Mutations in a minibinder directed at a GNAT family acetyltransferase

The target was a GNAT family acetyltransferase from Micromonosporaceae. Its site comprised a helix rich in small nonpolar residues, together with neighbouring strands and loops bearing aromatic and charged side chains.

Target sequence: MWRVRPAGVADRGAIEGVIRDRVRWLHRRGLPGSDAVAGALAGQAGTREFPVWVLVDGAEVVGCTSLYDESPAWLWTEEERARPGLFVASTWIHPRYAGQGVGCQLAWWALDHAARAGRVCVRRATVEPALVAYYRDVQGWRIVREVRRRDRAVTALTRRAQAMPGLLIPPYAA

Starting minibinder, 79 residues: MSETARRLREALFSEPGDEEAAARAARALVREGREDEALDVLEEAEREGRKEILERVLRRLFAPKPRPVSLILFRDTPQ

Computed backbone of the complex, before any changes:
């Protein structure tokens, strides 16, 4: 049964492995990806200020994501950031769970979690055009804007925090 | 590019790379409100095969908290 919980120090090896396995899997399929952040992201597991969360199936780490109370000021306006939201970043799913709807479940869990925490929305971003279409059409995110930052376009997306029908992941209870 | 960004680049591309100097320069760029210049140089280091030094610098930058949400690399992948 899938659960989402904060990552502890003991999860660091598994988180790093998820990221590196995902990048190897992408490269074998001719797709871009970088695992340069793997160690740094894994090292944030168990810290208070950068809460890394893991999606687990029993004892197995299936994926991870980072949840921030703050949203990047270069992407979101001051007015937008004044509304309480949750910023979802650095989401990684282990390739052995590809095609199983894990990403949608994690997105729906985040919307439900944000609502339970009194937030009005969840925010995320991507530089990958294929992910923009996927987030909009499959996961139901709304495009807020596209910001050009040097040689890349960054798309900001948001969705209203809410309980989600069909969510299989239980609420996190501390 | 700014002088601080040039120092960041120099630290990342030296042999051996200077992770302490790179982390200091990157933090200085964030304090100056020039995190976009820091992201540029970090992404260049990745493109140019400086992965080992980049990983060490990123570990330093994420351990103390110099506005890490501002330095998030948007490398999401299809689910």

Nothing here was measured; every structure and outcome was predicted. The starting binder met the target through its third, fourth and fifth helices and adjoining loops. Each trial was compared with the parent, the best design up to that point.

Trial 1 combined L to F at position 73 with D to Y at position 76, both in the fifth helix. The leucine had no lasting partner, while the aspartate hydrogen-bonded to target Y135. The pair seemed to enhance predicted affinity and was carried forward. In a shifted pose, the phenylalanine met target Y68 and the tyrosine met target A36 and V37. Added nonpolar contact may have helped, but neither mutation could be credited alone.

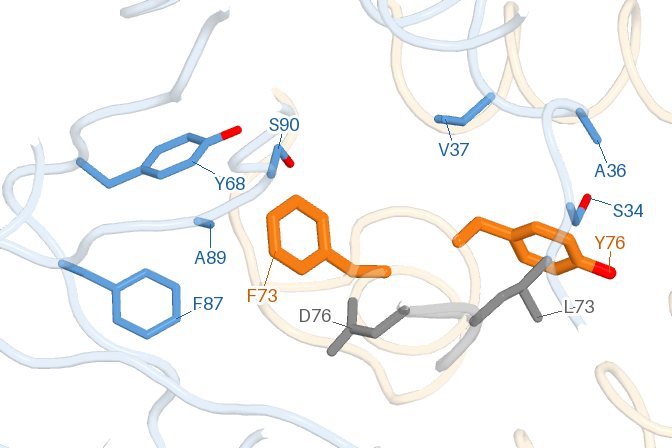
Binder positions 73 (L to F) and 76 (D to Y), old side chains gray and new orange, with target residues including A36, V37 and Y68 in blue. The close-ups each come from a single predicted structure, whose polar contacts are dashed; the text follows the consensus of the predictions, so the two can differ.

Trial 2 changed V to K at position 69, in the fifth helix, where the backbone hydrogen-bonded to target W74. The complex was predicted to form less readily. Lysine only grazed target E70, and the loss of that bond and another, from binder F62 to target Q44, may have been responsible.

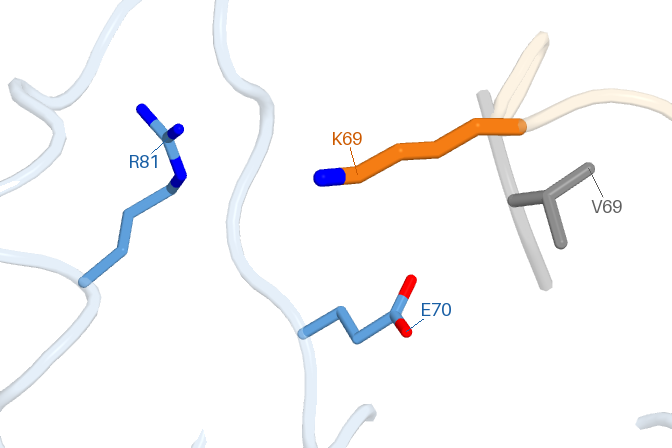
V to K at binder position 69, with target E70 and R81.

Trial 3 changed F to G at position 62, a fourth-helix residue that lay against target V37 and A40 and made a backbone hydrogen bond to Q44. This gave a poorer predicted binder than the parent. The pose shifted and glycine merely brushed target F50, suggesting that the ring had supplied useful nonpolar contact.

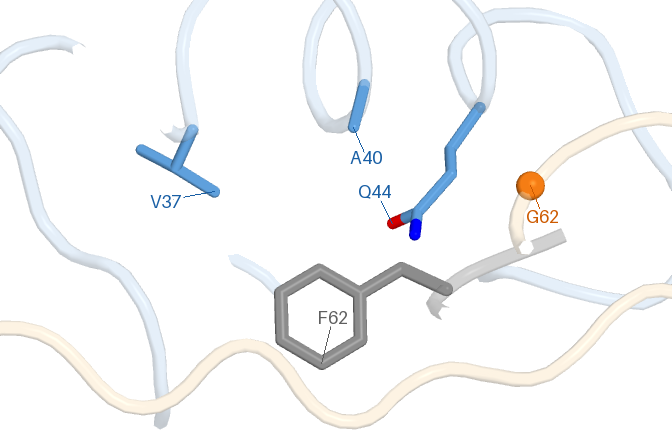
F to G at binder position 62, with target V37, A40 and Q44.

Trial 4 paired E to N at position 46 (third helix) with L to W at position 54 (fourth helix). The glutamate hydrogen-bonded to target S34, and the leucine touched target A36. The change was computed to be strongly affinity-reducing. No reliable pose emerged, so crowding by tryptophan remained only a possibility.

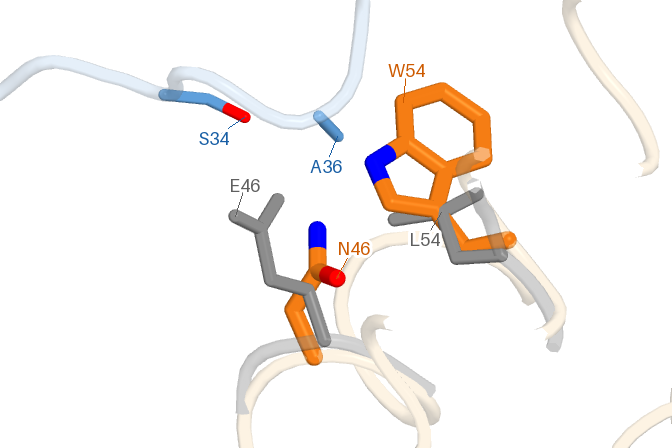
Binder positions 46 (E to N) and 54 (L to W), laid onto the parent's pose, with target S34 and A36.

Trial 5 changed P to M at position 64, a loop residue that grazed target F50. This appeared to enhance modelled affinity, and the variant became the parent. Methionine found no steady partner, but the pose shifted: binder F62 gained packing against target L41 and Q44, and binder D36 formed a salt bridge with target R149. Removing the rigid proline may have let the helices settle better.

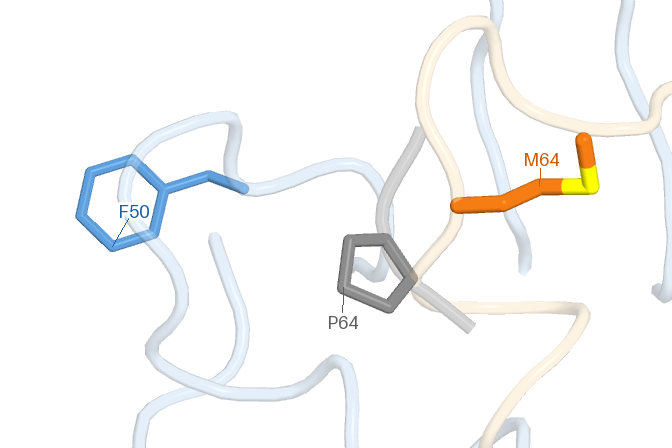
P to M at binder position 64, with target F50.

Trial 6 changed F to Y at position 73, which lightly touched target F87. The complex was predicted to form far less readily. Tyrosine held no steady contact, and the shifted binder lost its bridge from D36 to target R149. The contacts did not explain why one hydroxyl mattered so much.

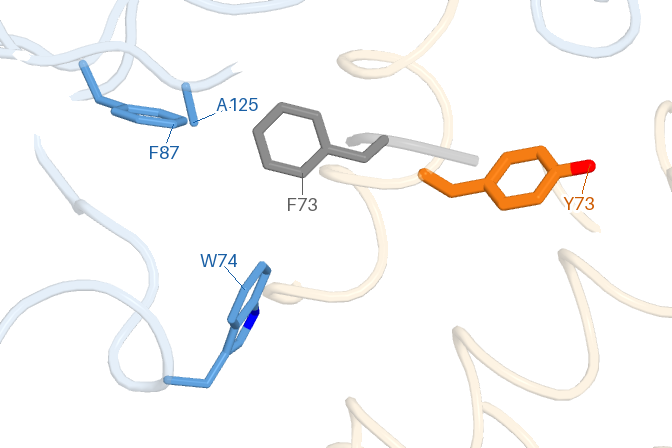
F to Y at binder position 73, with target W74, F87 and A125.

Trial 7 combined E to K at position 35 (third helix) with L to I at position 58 (fourth helix). The glutamate brushed target R149, and the leucine rested on target A36. The result was a much poorer predicted binder. In a different pose, lysine lay near target R81 and isoleucine had no stable contact. Charge repulsion, altered branching or both could have contributed.

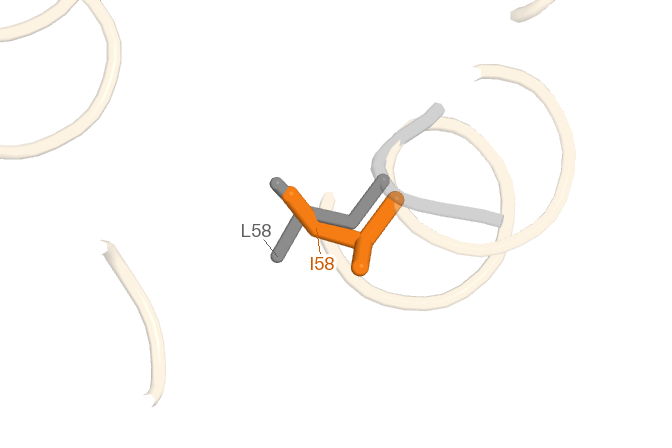
L to I at binder position 58, with no target residue near enough to draw.

Trial 8 changed F to I at position 62, whose ring now covered target V37, A40, L41 and Q44. The mutation was strongly affinity-reducing in the model. Isoleucine moved to target E49 and F50, perhaps because its shorter, branched side chain could not span the original patch.

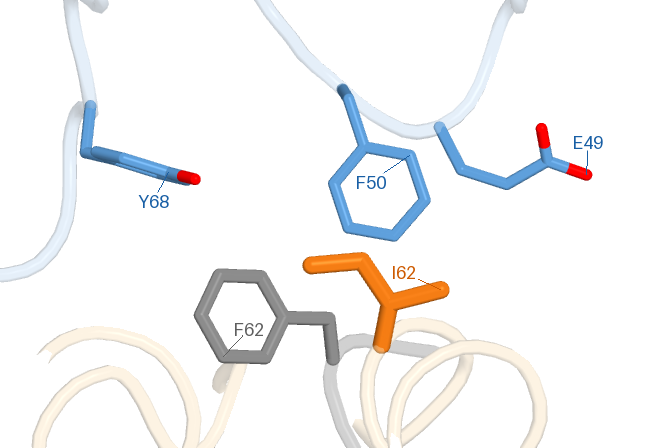
F to I at binder position 62, with target E49, F50 and Y68.

Trial 9 joined F to M at position 62, on that same patch, with R to N at position 75, a fifth-helix residue near target R152. Together they seemed to diminish predicted affinity greatly. Methionine retained only target A40 and L41, and asparagine had no steady partner. Losing the ring plausibly outweighed any relief of repulsion, although the effects were not separated.

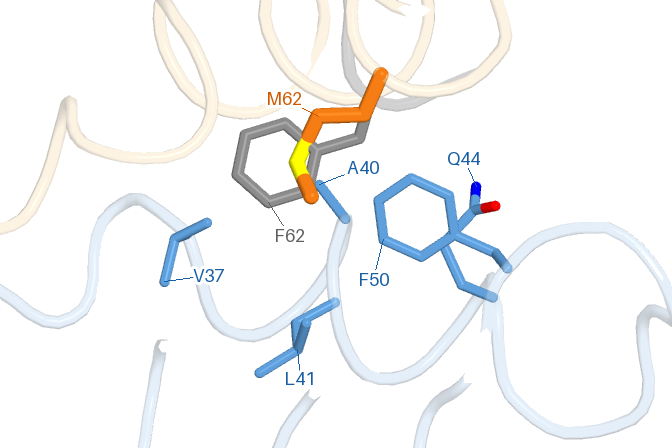
F to M at binder position 62, with target V37, A40, L41 and Q44.

Trial 10 changed F to D at position 73, at the edge of target F87. The complex was predicted to form about as readily, and the parent was retained. Aspartate made no lasting contact, suggesting that the ring was dispensable and leaving the tyrosine result unexplained.

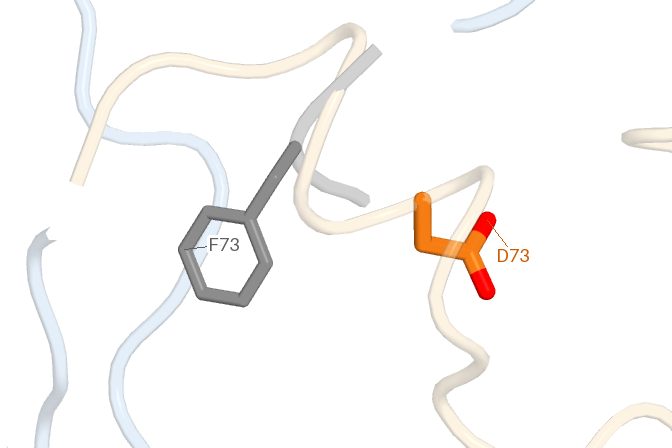
F to D at binder position 73, with no target residue near enough to draw.

Trial 11 changed R to K at position 67, a loop residue lying against target Y68. This made a far poorer binder in the model. Lysine kept that contact and added target F50 and a hydrogen bond to the E49 backbone, but binder D36 and D40 lost interactions with target R150. The cost may therefore have arisen away from the mutation.

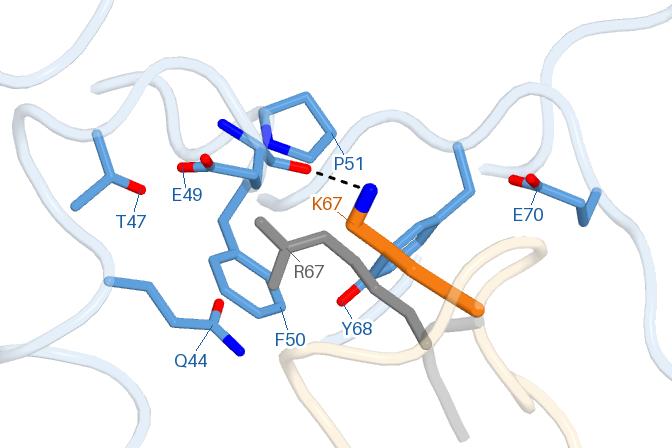
R to K at binder position 67, with target E49, F50 and Y68.

Trial 12 changed F to S at position 62, replacing the ring on target V37, A40, L41 and Q44. This was predicted to be strongly affinity-reducing. Serine hydrogen-bonded to target Q44 in a shifted pose, apparently a poor exchange for broad nonpolar contact.

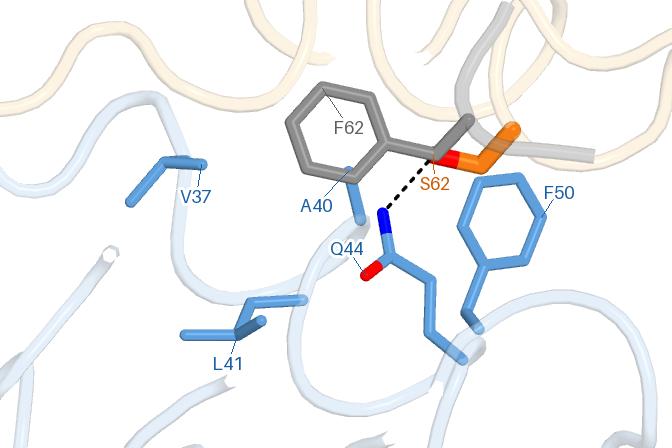
F to S at binder position 62, with target V37, A40, L41 and Q44.

Trial 13 changed V to R at position 69, which now only skimmed target E70 and P72. Computed affinity appeared to fall sharply. Arginine reached target F50 and formed a salt bridge with E70, but the pose shifted and the third helix rearranged its charge pairs. As with lysine, a long cationic side chain seemed ill suited here.

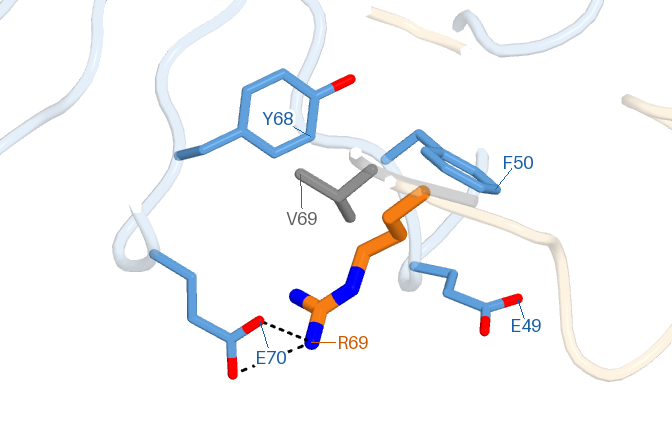
V to R at binder position 69, with target F50 and E70.

Trial 14 changed L to R at position 58, which sat against target A36. The complex was expected to form far less readily. No dependable pose was found; a charged group was probably hard to bury against this nonpolar surface.

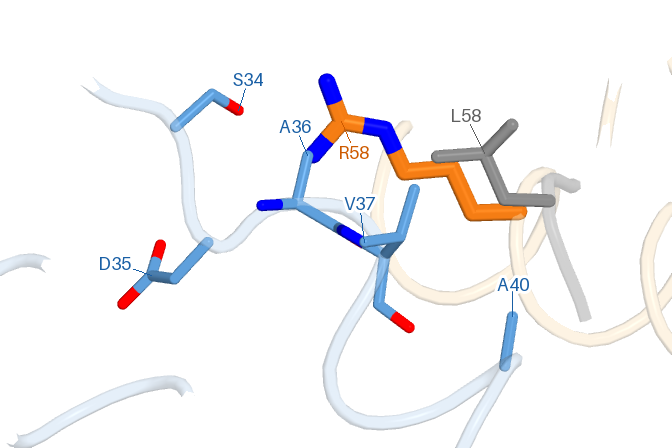
L to R at binder position 58, laid onto the parent's pose, with target A36, V37 and A40.

Trial 15 changed L to E at position 39, a third-helix residue touching target R150. The variant was a roughly equivalent predicted binder and was not kept. Glutamate preserved that contact and added a salt bridge to target R149, whose benefit may have been offset by the cost of stripping water from the charges.

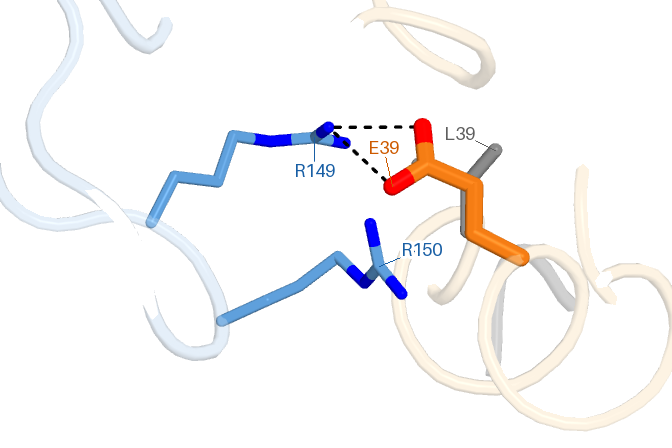
L to E at binder position 39, with target R149 and R150.

Trial 16 combined L to H at position 58 with R to P at position 67, which contacted target A36 and Y68, respectively. The pair was modelled as strongly affinity-reducing. The pose shifted, and proline still met target Y68 while histidine had no steady partner. Lost nonpolar contact or a stiffened loop could have been responsible.

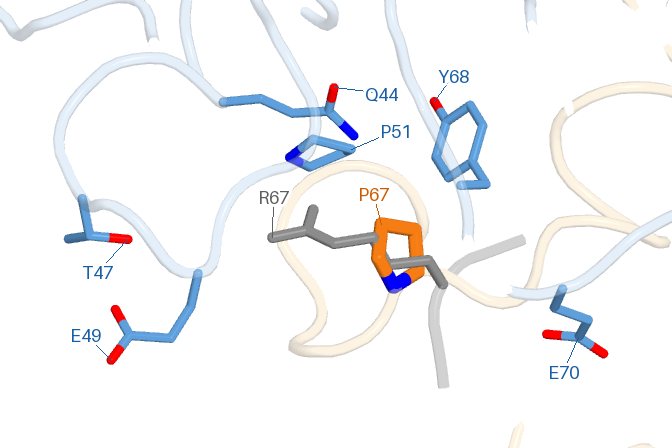
R to P at binder position 67, with target E49, Y68 and E70.

Trial 17 changed T to R at position 77, in the terminal loop, where threonine had no consistent contact. This seemed to enhance predicted affinity and was carried forward. Arginine lay near target R152, a like-charge pairing that did not explain the gain. The benefit may have been indirect, since binder R75 left the vicinity of target R152 and binder F74 gained contact with target V37.

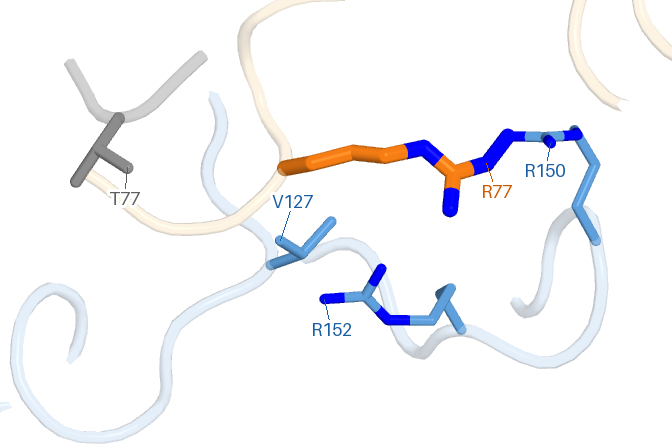
T to R at binder position 77, with target V127, R150 and R152.

Trial 18 paired R to L at position 67 with R to F at position 77. The first arginine now engaged the target's E49 backbone, F50, Y68 and E70, and the second lay near target R152. The complex was predicted to form much less readily. Phenylalanine reached target V37 in a shifted pose, but leucine kept no steady contact. Losing the hydrogen bond and salt bridge at binder position 67 was a plausible, though unisolated, cause.

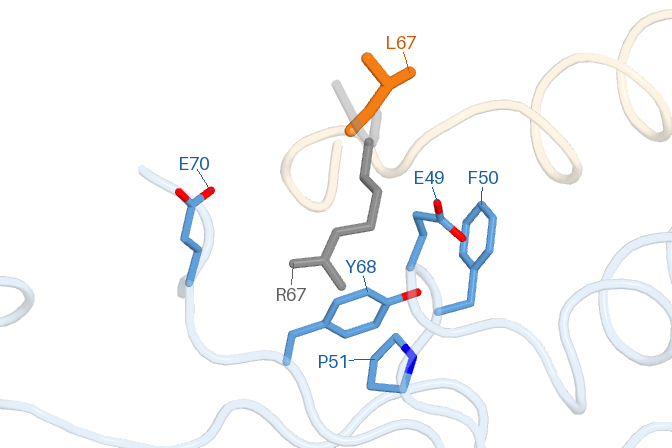
R to L at binder position 67, with target E49, F50, Y68 and E70.

The best design came from trial 17 and was predicted to bind far better than the start, with a confidently modelled interface. It carried the new residues M64, F73, Y76 and R77.

Final sequence: MSETARRLREALFSEPGDEEAAARAARALVREGREDEALDVLEEAEREGRKEILERVLRRLFAMKPRPVSLIFFRYRPQ

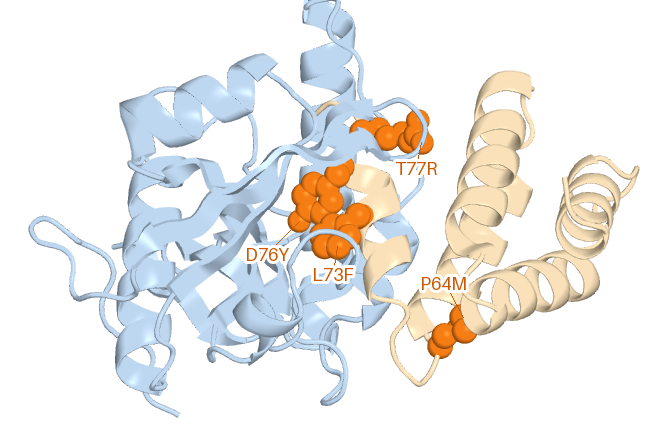
The final complex, with the target pale blue, the binder pale orange and side chains differing from the start as orange spheres.

Overall, the predictions favored a nonpolar binder face, formed by L54, L58 and especially the aromatic F62, against the target helix from A36 to Q44. Around it they favored acidic binder residues: E35, D36, D40 and E43 facing target R149 and R150, E46 at target S34, and E55 at target R20. Binder R67 suited the acidic and aromatic patch of target E49, F50, Y68 and E70, with compact, nonpolar binder V69 nearby. Binder M64 and R77 appeared to help indirectly. The predictions disfavored smaller, nonaromatic residues at binder position 62, positive charge at 58 or 69, tyrosine at 73 and even lysine at 67. A new salt bridge or hydrogen bond did not by itself improve predicted binding.